Mutations in a minibinder against a DUF2255 family protein from Microbacteriaceae

Target sequence: MASTFSDDELRTIGDEDEVVLTARRADGSLGPSATIWIVRVGDEVFVRSAYGSGNRWFARALRAGAGHVTIGAVSRDTVFEDASAGTAHPADAAAVDAAYHAKYDGHYPKQYVDPVVDAASHSATLRVLPA

Starting binder sequence: SDKEELEAQYELIYEGVRKALKELKGKLTREEIIAFIPFVFRNNFSNEPELKDFKKKLYERFLRRVFEELR

Computed backbone of the complex, before any changes:
């Protein structure tokens, strides 16, 4: 059963640049990890696949629907839900874009942020929930 | 195979980066480009220890292709 992240967990998710995200294999073990960006929109948490949906970590996470994240001191088993544009439970793409800009624009040049705030990334968006 | 999938991922990422650098041609220093490529690899490719040497070859190829494109 999915739950929400605590206020302390959300603060850490808002503050830390990177998540180590891992999809769970069919046998329950953790697969290969990816180190990527992460954002919050209120109490919702999202990651996006840069340069479209072809990243292996994204495909694995979508197929598995379950995994694990480490974000600074936060370590949680998670549920992954497709939040891409045009799917059953899409993210508010503009709100997620704004969250990426707010978190990363001050630290990273434009070419770093553009691939996670574009149309391709809107179609490659994952909602992360605690398991 | 895992290597074939990684090659396919590599080509998609390379095309995305090539387009971005072309769009920003003359706006980025060599230092900024050199810093960007490791970030792209870190932020897109998974940690897969058994493919470490293969990924290193892809990284070196990627770097060479970027600078050839920018000449």
């Amino acid at each position: 059963m999915a739950s929400t992240f605590s206020d302390d967990e959300l603060r850490t998710i808002g503050d830390e640049d990177e998540v180590v995200l891992t999809a769970r294999r069919a046998d329950g073990s953790l697969g290969p990890s990816a180190t990527i960006w992460i954002v919050r929109v209120g109490d919702e948490v999202f990651v996006r696949s840069a340069y479209g949906s072809g990243n292996r970590w994204f495909a694995r996470a979508l197929r598995a629907g379950a995994g694990h994240v480490t974000i600074g001191a936060v370590s949680r088993d998670t549920v992954f839900e497709d939040a891409s544009a045009g799917t059953a439970h899409p993210a508010d793409a503009a709100a997620v874009d704004a969250a990426y800009h707010a978190k990363y624009d001050g630290h990273y040049p434009k070419q770093y942020v553009d691939p996670v705030v574009d149309a391709a990334s809107h179609s490659a968006t994952l909602r992360v929930l605690p398991a | 195979s895992d290597k074939e999938e990684l090659e396919a991922q590599y080509e998609l990422i390379y095309e995305g980066v090539r387009k971005a650098l072309k769009e920003l041609k003359g706006k980025l220093t060599r230092e900024e480009i050199i810093a960007f490529i490791p970030f792209v690899f870190r932020n897109n490719f998974s940690n897969e220890p058994e493919l470490k040497d293969f990924k290193k070859k892809l990284y070196e190829r990627f770097l060479r292709r970027v600078f050839e494109e920018l000449r």

All structures and binding outcomes described here were predicted by computation, and none was measured in an assay.

1. Relative to the starting design, Glu5→His with Glu48→Ser made the predicted interaction with the target much weaker. Binder Glu5, in helix 1, had formed a salt bridge with target Arg56, while Glu48, in a loop, had paired with target Arg56 and Arg60 and rested against Pro32. The candidate could not be placed reliably on the target, plausibly because two acids facing these arginines were removed together. The starting design remained the incumbent.

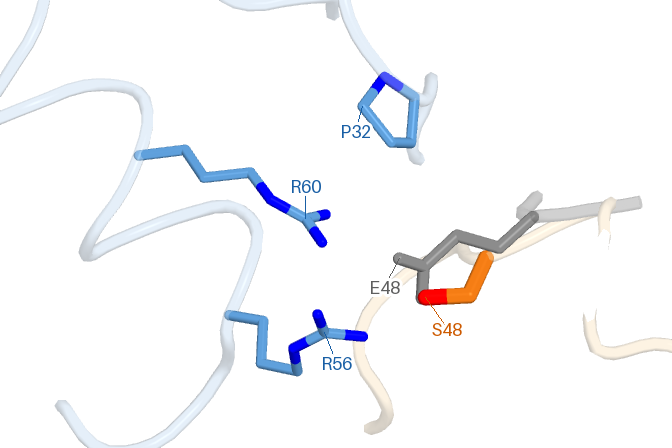
Glu48→Ser, overlaid on the earlier design's pose, near target Pro32, Arg56 and Arg60, with the old side chain gray, the new one orange and target residues blue. Dashes in these pictures mark polar contacts in a single prediction; the description keeps to bonds found in a majority of the models.

2. The consequence of Leu28→Ile was strengthened binding in the prediction. Leucine at this binder loop position had packed against target Gln111, whereas isoleucine only grazed it, so the contacts did not explain the gain. Branching nearer the backbone may have suited the loop. This candidate became the incumbent.

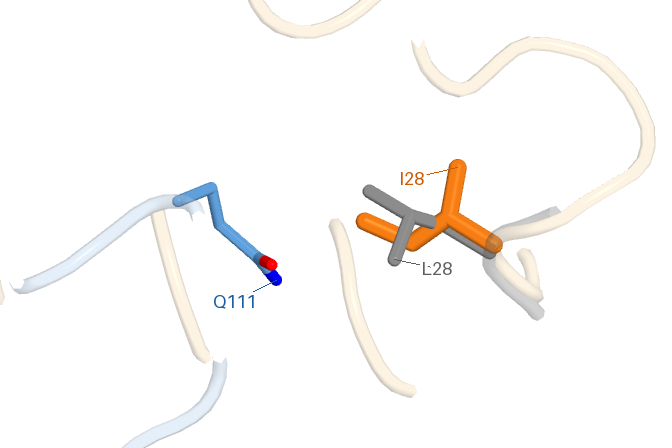
Leu28→Ile beside target Gln111.

3. For predicted binding, Asn43→Tyr with Asn47→Ile was strongly detrimental. Binder Asn43, in helix 2, had hydrogen-bonded to the backbone of target Thr35. Tyrosine instead hydrogen-bonded to target Glu18 and Trp37 and packed against both, as well as Thr35 and Ile36. In the binder's loop, Ile47 lost the backbone hydrogen bond to target Ser33 and merely brushed Pro32. The added contacts may not have compensated for the lost bonds to the target's backbone. Neither mutation was kept.

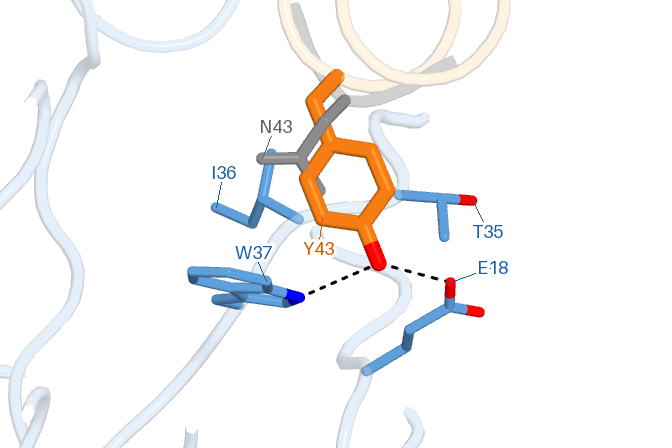
Asn43→Tyr with target Glu18, Thr35, Ile36 and Trp37.

4. The Phe39→Tyr candidate was predicted to be a far weaker binder than the incumbent. Phenylalanine, in binder helix 2, had packed against target Trp37 and Tyr112. Tyrosine retained both contacts, reached target Tyr108 and hydrogen-bonded to Trp37, yet was rejected. The contacts alone did not account for this, although placing a hydroxyl among aromatic rings may have cost more in desolvation than the new bond repaid.

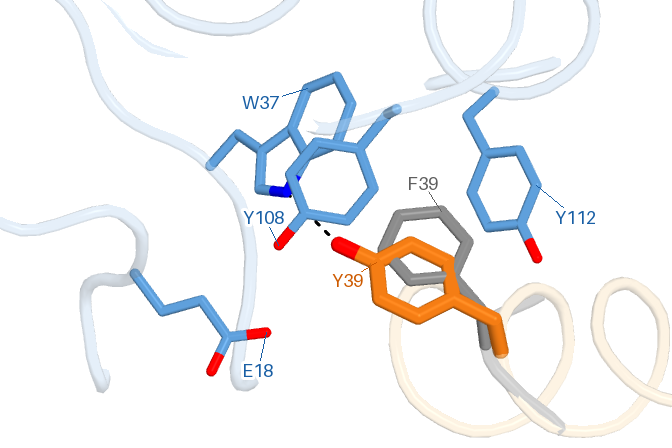
Phe39→Tyr with target Glu18, Trp37, Tyr108 and Tyr112.

5. In the mutant carrying Phe36→Met and Asn44→Ser, both in helix 2, predicted binding was greatly diminished. Binder Phe36 had lain against target Gln111 and Tyr112, and Asn44 had packed on target Tyr51 and Asn55, hydrogen-bonding to the latter. No dependable binding arrangement emerged. Losing a flat ring or shortening the polar side chain could each have contributed, and the incumbent stood.

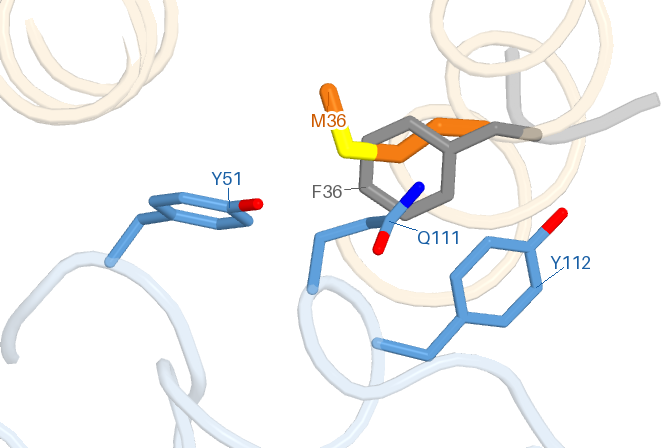
Phe36→Met with target Tyr51, Gln111 and Tyr112.

6. Relative to the incumbent, Val17→Ile with Asn47→Ala made the modelled interaction much weaker. Ile17, in binder helix 1, packed on target Tyr51 as valine had. Ala47 preserved the loop's bond to target Ser33, which involved only backbone atoms. These unchanged contacts left the loss unexplained, although asparagine may have supported a loop shape that alanine favored less. The pair was discarded.

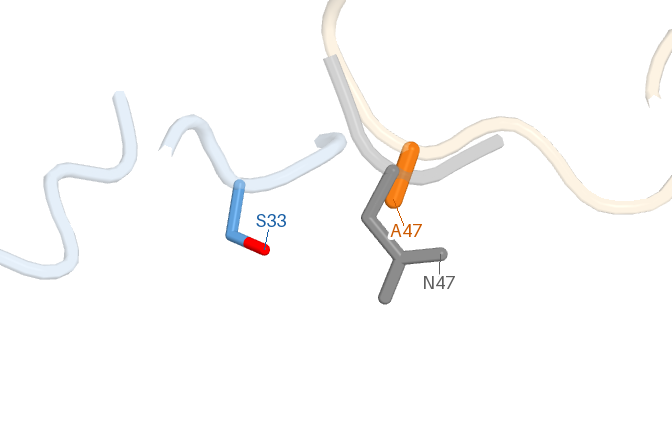
Asn47→Ala beside target Ser33.

7. The predicted consequence of Arg42→Lys was essentially preserved binding. In binder helix 2, lysine maintained the salt bridge to target Glu18 and added packing against target Thr35. Either positive side chain apparently suited this site, and the incumbent retained arginine.

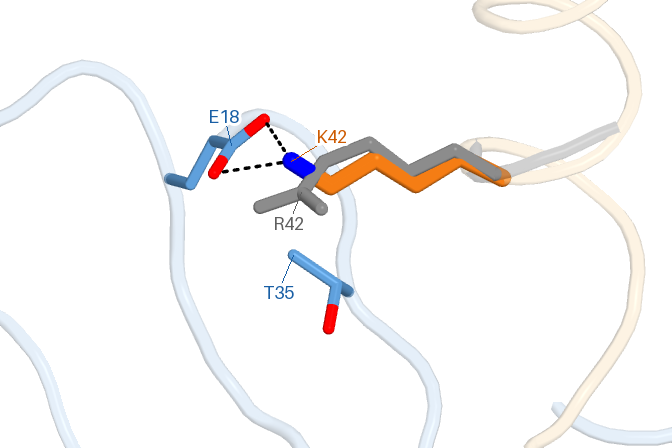
Arg42→Lys with target Glu18 and Thr35.

8. As far as computed binding went, Ile28→Lys with Leu51→Gln was highly detrimental. These binder loop residues had only lightly touched target Gln111 and Arg56, respectively, yet the candidate's position on the target became uncertain. Replacing two hydrophobic side chains with polar ones may have loosened the binder's own packing. Neither was carried forward.

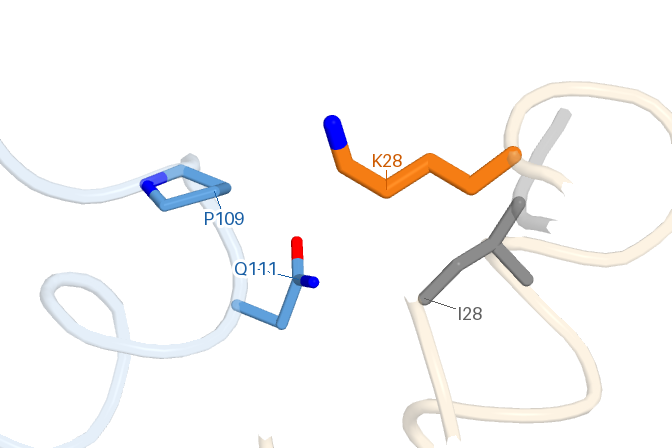
Ile28→Lys, overlaid on the earlier design's pose, near target Pro109 and Gln111.

9. Built from the incumbent, the candidate with Leu6→Lys and Glu48→Arg was by far the weaker predicted binder. Leu6, in binder helix 1, had packed against target Arg56, and Glu48 had formed salt bridges with target Arg56 and Arg60. No trustworthy complex was obtained. Both mutations brought positive charge toward an already positive patch, making repulsion a likely cause, and both were dropped.

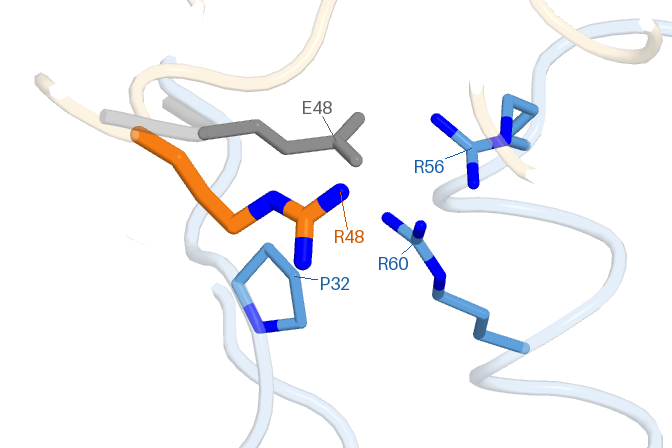
Glu48→Arg, overlaid on the earlier design's pose, near target Pro32, Arg56 and Arg60.

10. In the mutant combining Arg42→Lys and Phe62→Met, predicted binding was enhanced. Binder Lys42 again paired with target Glu18 and packed on Thr35. Position 62, in binder helix 3, had no persistent target contact before or after. Because Arg42→Lys alone had been neutral, the gain pointed to Met62, by itself or together with Lys42, perhaps acting through the packing of the binder's helices. Both mutations entered the incumbent.

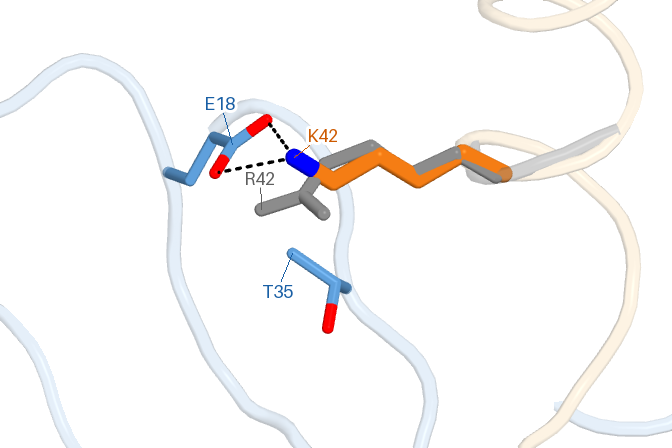
Arg42→Lys with target Glu18 and Thr35.

11. Compared with the incumbent, Ile28→Ala with Asn43→Leu made the predicted interaction much weaker. Ala28 lost the binder loop's faint contact with target Gln111. Binder Asn43 had by now only skimmed target Thr35, Ile36, Trp37 and Trp57, whereas leucine packed against Ile36 and Trp37. Elsewhere, binder Phe39 gained contact with target Tyr108, and Val40 replaced Val17 against target Tyr51. A bulkier residue 43 may have shifted the binder, but the smaller residue 28 could also have been responsible. The incumbent was unchanged.

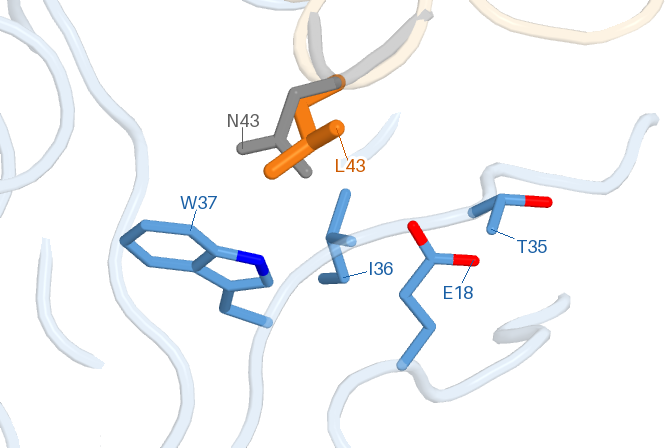
Asn43→Leu with target Glu18, Thr35, Ile36 and Trp37.

12. The consequence of Glu5→Lys with Val17→Ile, both in helix 1, was weakened binding in the model. Binder Lys5 gave up the salt bridge and scarcely met target Arg56. Ile17 made only marginal contact with target Tyr51, against which binder Val40 now packed. Charge reversal was a plausible cause, but Ile17 had also appeared in the weaker candidate 6 and could not be excluded. Neither was retained.

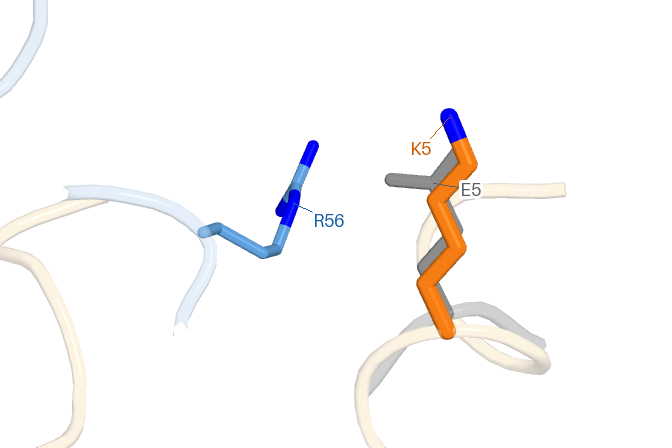
Glu5→Lys beside target Arg56.

13. For computed binding, Leu12→Val with Pro38→Lys was beneficial. Binder residue 12, in helix 1, only grazed target Tyr51 in either form, and residue 38, in helix 2, made no lasting target contact. The interface therefore offered no explanation. Removing a proline may have regularized helix 2, although the two effects were not separated. This candidate became the incumbent.

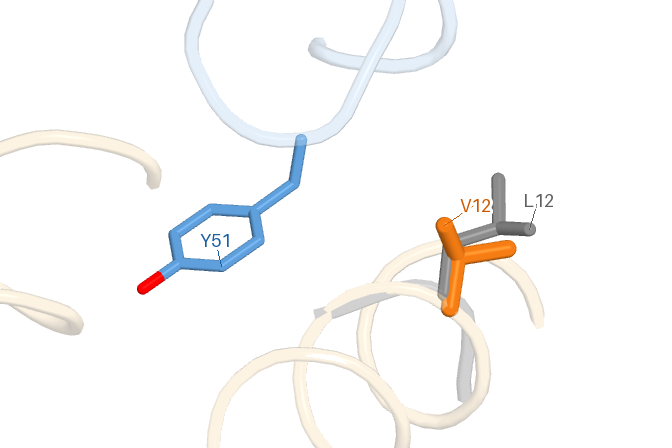
Leu12→Val beside target Tyr51.

14. The candidate with Ala35→Glu and Asn44→Thr, both in helix 2, was predicted to be neither appreciably stronger nor weaker than the incumbent. Binder Glu35, like alanine, lay just at the edge of target Tyr112. Thr44 still packed on target Asn55 but lost the hydrogen bond to it and the packing on Tyr51. Those two interactions appeared dispensable, at least alongside Glu35. The mutations were not adopted.

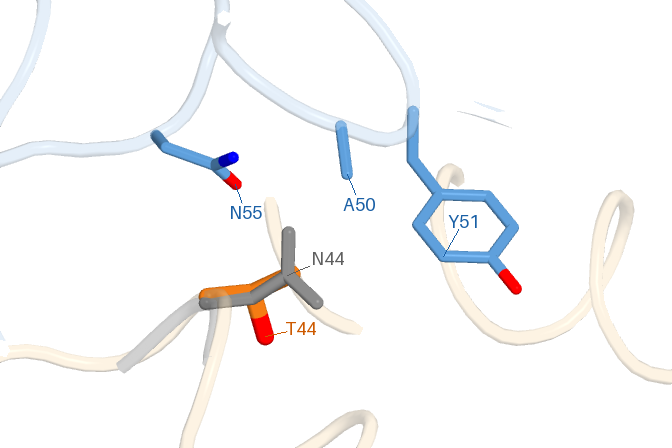
Asn44→Thr with target Ala50, Tyr51 and Asn55.

15. In the Gln9→Ser mutant, predicted binding was about preserved. Serine, in binder helix 1, hydrogen-bonded to target Asn55 as glutamine had, suggesting that a polar group mattered more here than side-chain length. The incumbent kept glutamine.

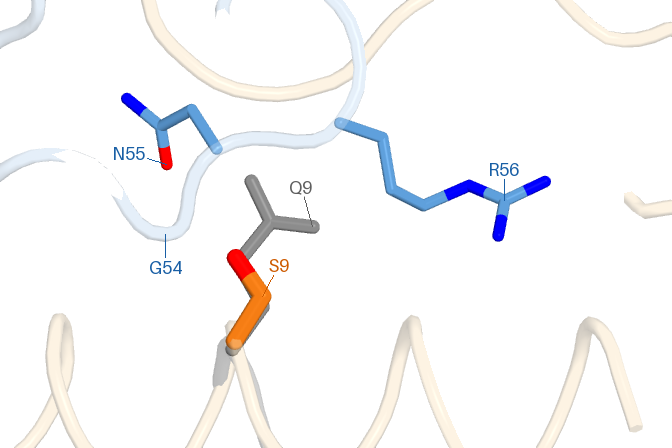
Gln9→Ser with target Gly54, Asn55 and Arg56.

16. Relative to the incumbent, Lys42→Gln left the predicted interaction about as strong. Glutamine, in binder helix 2, lost the salt bridge to target Glu18 and retained only slight contact with Thr35, while binder Asn44 ceased packing on target Asn55. The salt bridge apparently contributed little overall, as can happen when water competes for charged groups. Lysine stayed.

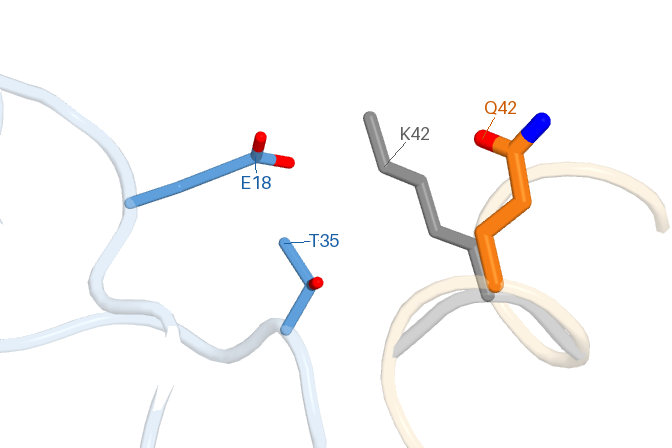
Lys42→Gln with target Glu18 and Thr35.

The best design was candidate 13, which carried Leu12→Val, Leu28→Ile, Pro38→Lys, Arg42→Lys and Phe62→Met. It was predicted to bind far better than the starting design, with a confidently modelled interface.

Final binder sequence: SDKEELEAQYEVIYEGVRKALKELKGKITREEIIAFIKFVFKNNFSNEPELKDFKKKLYERMLRRVFEELR

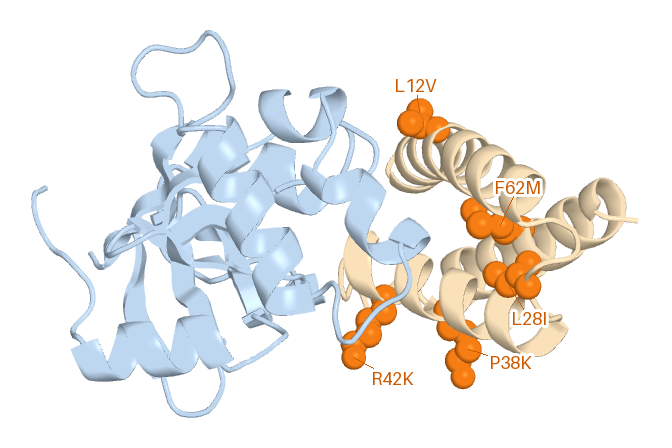
The whole final complex, with the target pale blue, the binder pale orange and the side chains that differ from the start as orange spheres.

The predictions favored acidic side chains facing the target's helical arginines: binder Asp2, Glu5 and Glu48 paired with Arg56, and Glu48 also with Arg60, supported by Leu6 against Arg56 and a hydrogen bond from Ser46 to Arg60. They favored nonpolar packing on the target's aromatic surface, with binder Phe39 on Trp37 and Tyr112, Phe36 on Gln111 and Tyr112, Leu24 on Gln111, and Ile13 and Val40 on Tyr51. Binder Asn47 supplied a backbone bond to target Ser33. Positions 9 and 44, facing target Asn55, accepted smaller polar residues in some candidates, and position 42, facing target Glu18, accepted arginine, lysine or glutamine.

The clearest single change to avoid was a hydroxyl on binder Phe39. On the evidence of paired mutations only, the predictions also disfavored positive charge near the target's arginines, bulky residues at binder position 43, isoleucine at 17, lysine or alanine at 28, and replacement of Phe36 or Asn47. Extra contacts did not ensure stronger predicted binding, and every improving candidate changed a residue at the margin of the interface or outside it while leaving the central side chains in place.